# Fitting a minibinder to a Panagrolaimus BTB domain-containing protein

The surface this binder covers is largely helical, with leucines and aromatic side chains interspersed with charged residues and bordered by loops. It belongs to a BTB domain-containing protein from Panagrolaimus, and the sequence shown may be just one domain.

Target: MVPKSSLKNDDKDFLIVIGEKEIQIHKQMLSDVSPVIDAMLKSGMKEAVENKMIIVDFPFKIVDVAINLLYGGRGTCKFVLEDLLLLYIFADKYRIQFIMESLLYMYKFYNLIVFKDFAEYHLIKHISPSNVVQLTKFSDPDSFNITKIHQSCTKFLIKCFKKEIPVYAYECLEKDLVFKTFVNGFCPTMIN

The binder has 83 residues and meets this surface with two helices.

Starting binder: MSEEEKEREKELLEIILNIFEILIDYLEDYIKEEEEDLEDDDDDDDDDDDDDDDDKRMIKQAKELLAFFKEEYAEFKEEYDKL

All structures and binding effects here are computed by a model, not measured. Each candidate makes one change to the parent sequence, the best design so far.

## The faces of the two helices

Binder Leu65, in helix 2, rests against the target's Val114, Phe115 and Phe118. What happens on changing Leu65 to Asn?

Prediction: The change is harmless, and the parent stays. Asn65 keeps only target Phe115, but binder Gln61 reaches target Phe118 and binder Phe69 reaches target Phe109, perhaps compensating.

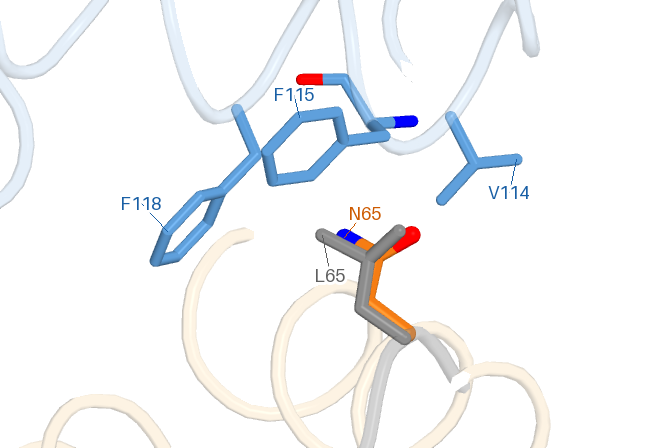
Binder Leu65 to Asn beside target Val114, Phe115 and Phe118, with the old side chain gray, the new one orange and target residues blue. In every panel, a dashed line is a polar contact in that particular model; the text counts only contacts that most of the models share.

Next door, binder Glu64 only grazes target Val114. Does changing Glu64 to Gln matter?

Prediction: Affinity is about the same, so the parent is kept. Gln64 is just as peripheral, suggesting that this charge contributes little.

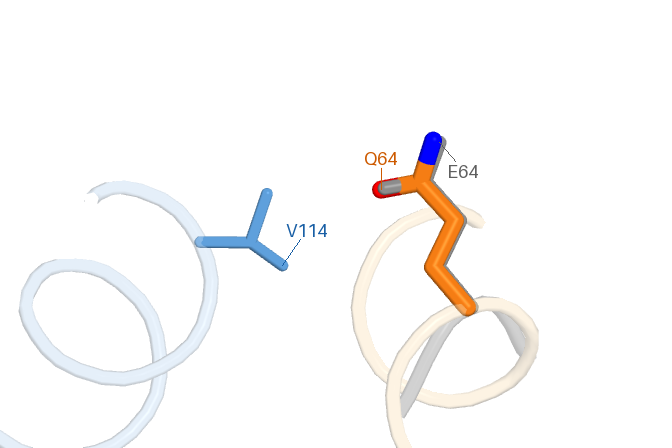
Binder Glu64 to Gln, with target Val114.

In helix 1, binder Ile16 lies against target Ser102 and Tyr105. How does Ile16 to Asn fare?

Prediction: The effect is neutral, and the parent stands. Asn16 hydrogen-bonds to target Ser102 while binder Phe20 picks up target Tyr105. These gains may offset losses near the start of the helix, including the salt bridge from binder Arg8 to target Glu101.

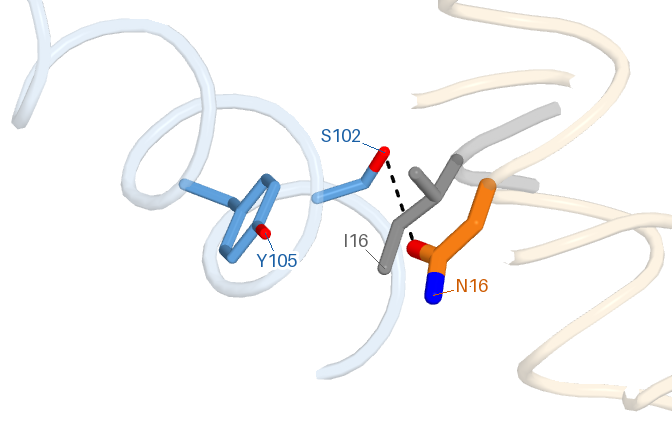
Binder Ile16 to Asn, with target Ser102 and Tyr105.

Binder Asp54, in helix 2, brushes target Tyr121. What follows from changing Asp54 to Leu?

Prediction: This candidate is far less likely to bind, by the model, and is dropped. No reliable bound arrangement emerges, so contacts cannot explain the result. Aspartate often stabilizes the beginning of a helix, and it might do so here.

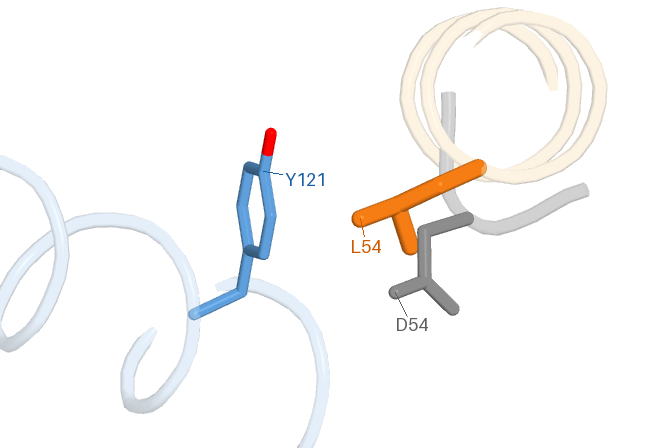
Binder Asp54 to Leu, with target Tyr121.

Binder Leu65 still sits against target Val114, Phe115 and Phe118. What about Leu65 to Gln?

Prediction: The effect is negative, and Leu stays. Like Asn, Gln retains only target Phe115, so polarity alone cannot explain the difference. This time no compensating contacts appear and others vanish, including binder Phe68 with target Leu112, which may account for the decline.

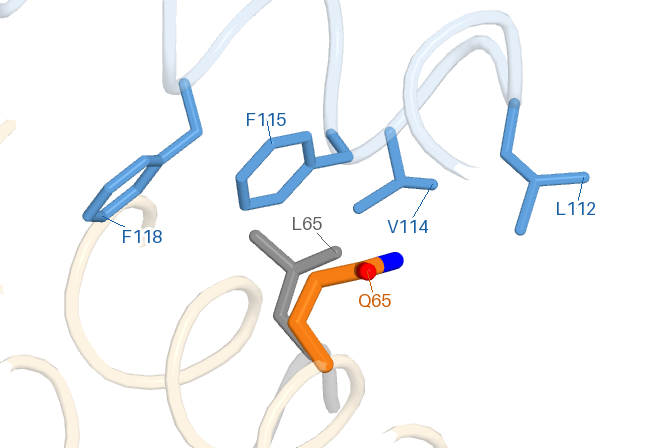
Binder Leu65 to Gln, with target Leu112, Val114, Phe115 and Phe118.

## Around the target's Tyr105 and Phe98

Late in helix 2, binder Phe76 leans on target Tyr105. What does Phe76 to Trp do?

Prediction: Affinity is essentially level, and the parent remains. Trp keeps the contact and adds a hydrogen bond to target Tyr105. Binder Ile19 also gains target Ser102, and binder Phe69 gains target Phe109, all without a clear benefit.

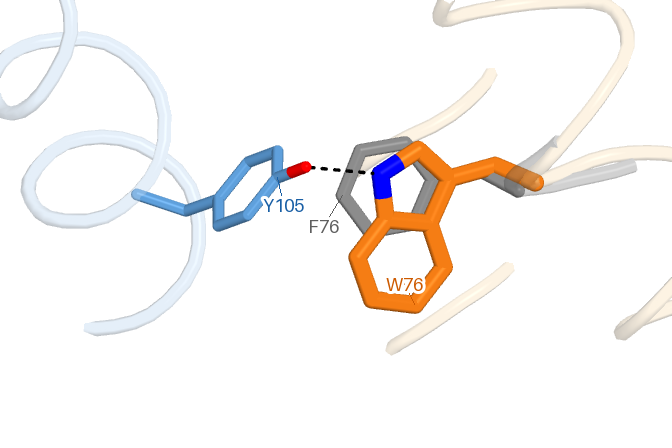
Binder Phe76 to Trp, with target Tyr105.

Binder Ile15, in helix 1, nestles among target Leu69, Phe98 and Ser102. How does the model respond to Ile15 to Thr?

Prediction: The change is harmful and is discarded. Thr loses target Leu69, while binder Arg8 and Glu11 lose target Phe98 and the Arg8 salt bridge breaks. A smaller, more polar side chain probably fills this oily site poorly, loosening the start of the helix.

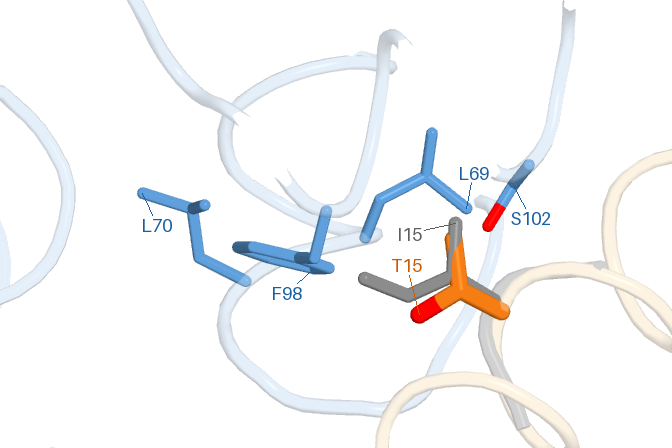
Binder Ile15 to Thr, with target Leu69, Leu70, Phe98 and Ser102.

Return to binder Phe76 and its contact with target Tyr105. What comes of Phe76 to His?

Prediction: The effect is positive, and this candidate becomes the parent sequence. His lies against target Tyr105 and hydrogen-bonds to it, and binder Ile19 and Phe69 make the same gains as with Trp. The contacts therefore do not explain its advantage, though a smaller, more polar ring may suit this spot.

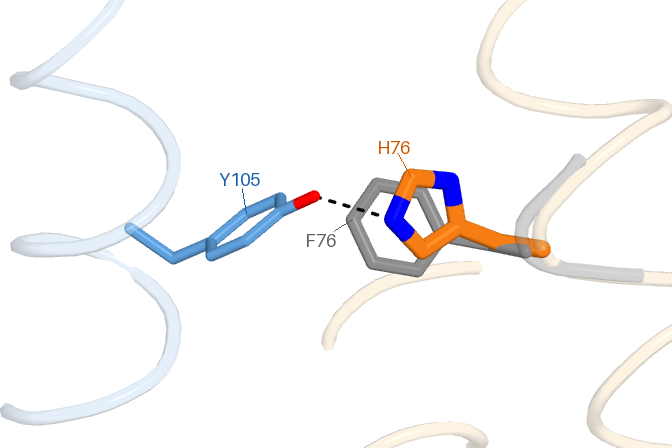
Binder Phe76 to His, with target Tyr105.

## Near the target's Asp117, Leu84 and Arg74

Binder Gln61, in helix 2, touches target Val114 and Asp117 and hydrogen-bonds to the latter. Where does Gln61 to Leu lead?

Prediction: The swap is harmless but is not adopted. Leu touches the same residues without the hydrogen bond, so that bond appears dispensable.

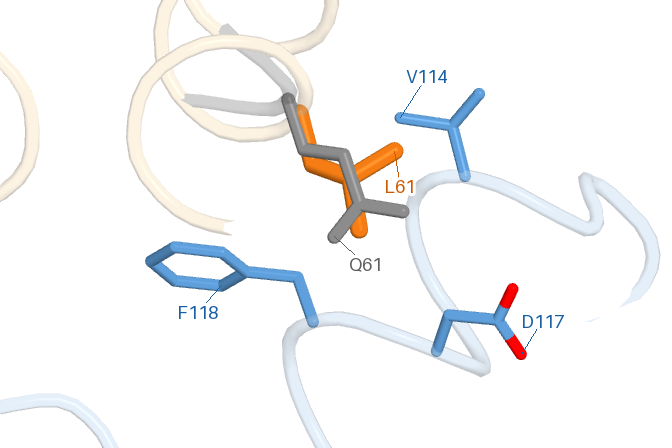
Binder Gln61 to Leu, with target Val114, Asp117 and Phe118.

Midway along helix 1, binder Leu23 meets target Leu84. What is the effect of Leu23 to Gln?

Prediction: Affinity is lower, so Leu is retained. Gln keeps target Leu84, adds Met106 and hydrogen-bonds to Tyr110, but binder Leu12 and Phe68 lose contacts. Placing an amide among hydrophobic groups may cost more than the new bond repays.

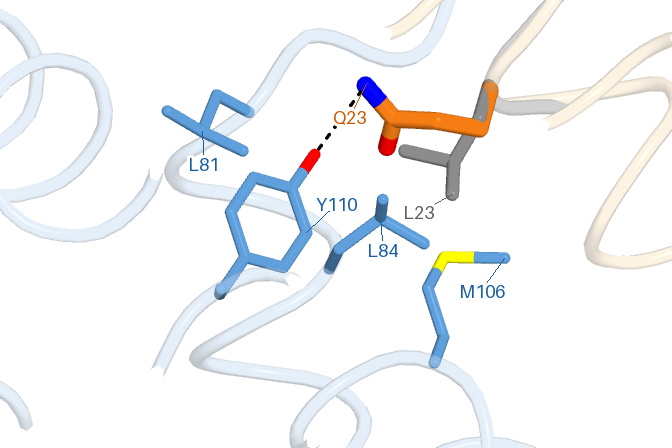
Binder Leu23 to Gln, with target Leu81, Leu84, Met106 and Tyr110.

Binder Asp25, also in helix 1, forms a salt bridge with Arg74 in a target loop. How does Asp25 to Val turn out?

Prediction: The candidate is about as likely to bind, by the model, and the parent stays. Val makes only glancing contact with target Arg74. The lost bridge may be worth little because water competes for such charges.

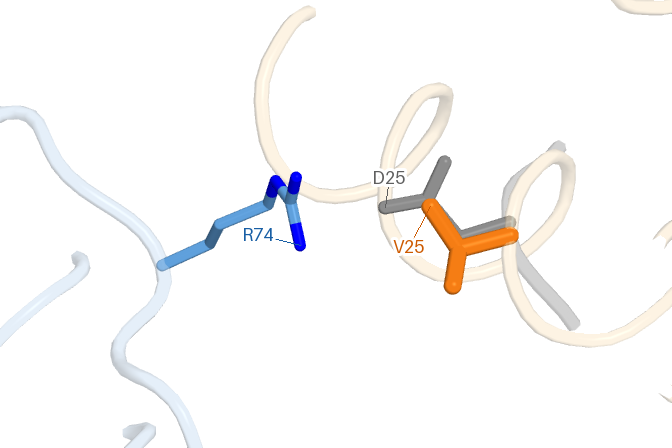
Binder Asp25 to Val, with target Arg74.

In helix 2, binder Arg57 forms a salt bridge with target Asp117. What if we change Arg57 to Asn?

Prediction: The effect is negative, and Arg stays. Short, uncharged Asn finds no lasting partner, and binder Gln61 leaves target Asp117 for the backbone of target Phe118. Since the Gln61 hydrogen bond could be spared earlier, the missing salt bridge is the likelier cause.

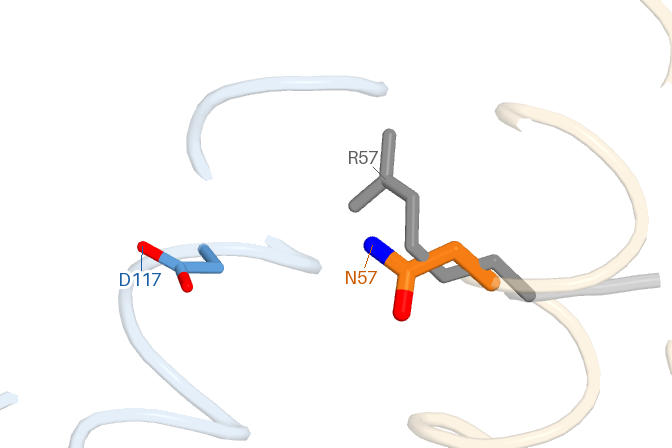
Binder Arg57 to Asn, with target Asp117.

## The start of helix 1

Binder Glu11 touches target Met1 and Phe98. What does changing Glu11 to Met bring?

Prediction: The change is helpful and joins His76 in the parent sequence. Met keeps target Phe98 and trades target Met1 for Leu70. A flexible, nonpolar side chain probably suits these hydrophobic neighbours better than a carboxylate does.

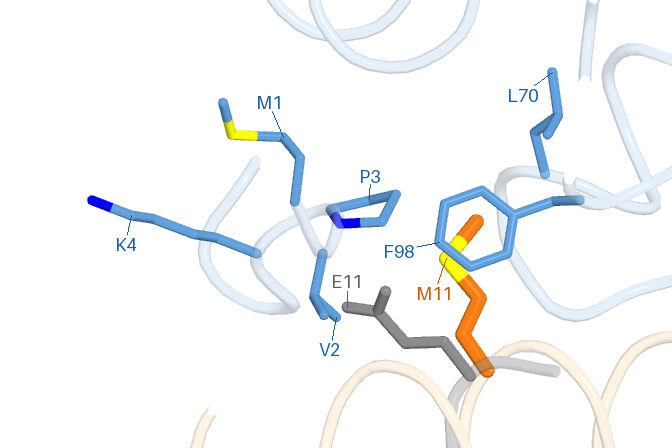
Binder Glu11 to Met, with target Met1, Val2, Pro3, Lys4, Leu70 and Phe98.

In this parent, binder Glu14 lies against target Gly72. What results from the charge reversal Glu14 to Arg?

Prediction: Affinity holds roughly steady, and the parent is unchanged. Arg makes the same contact, so the sign of the charge seems unimportant here.

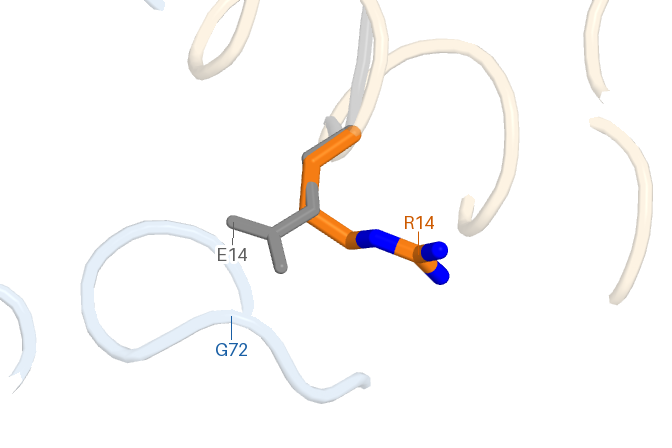
Binder Glu14 to Arg, with target Gly72.

Binder Leu12 rests on target Phe98. Does Leu12 to Ile make a difference?

Prediction: The effect is neutral, and Leu is kept. Ile holds target Phe98, adds target Glu101 and makes a backbone hydrogen bond with target Ser102. Binder Ile19 loses target Leu69, however, so gains and losses may cancel.

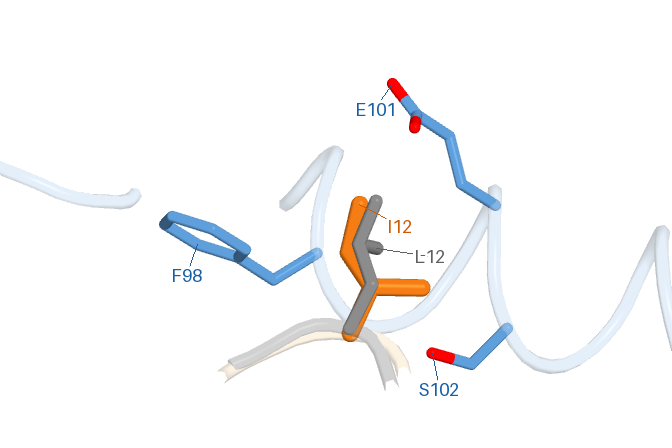
Binder Leu12 to Ile, with target Phe98, Glu101 and Ser102.

## The whole interface

The best design carries Phe76 to His and Glu11 to Met. Its predicted affinity is far higher than that of the starting binder, and its interface is modelled with confidence.

Final binder: MSEEEKEREKMLLEIILNIFEILIDYLEDYIKEEEEDLEDDDDDDDDDDDDDDDDKRMIKQAKELLAFFKEEYAEHKEEYDKL

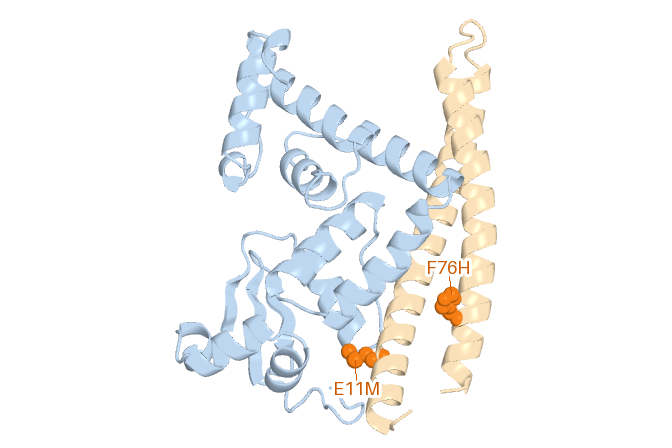
The final complex, with the target pale blue, the binder pale orange and the side chains that differ from the start as orange spheres.

The predictions favor hydrophobic side chains along binder helix 1: Met11 against target Leu70 and Phe98, Ile15 against target Leu69 and Phe98, and Leu23 against target Leu84. On helix 2 they favor Arg57 opposite target Asp117, His76 beside target Tyr105, and keeping Asp54. Binder Leu65 covers the target's Val114, Phe115 and Phe118, though Asn is tolerated there. Binder Phe20, Tyr26, Tyr30, Phe68 and Phe69 supply further aromatic contacts but are untested.

Binder positions 12, 14, 16, 25, 61 and 64 each accept the one alternative tried. The predictions argue against Thr15, Gln23, Asn57, Gln65 and especially Leu54 in the binder, and against assuming that an extra hydrogen bond will improve a design.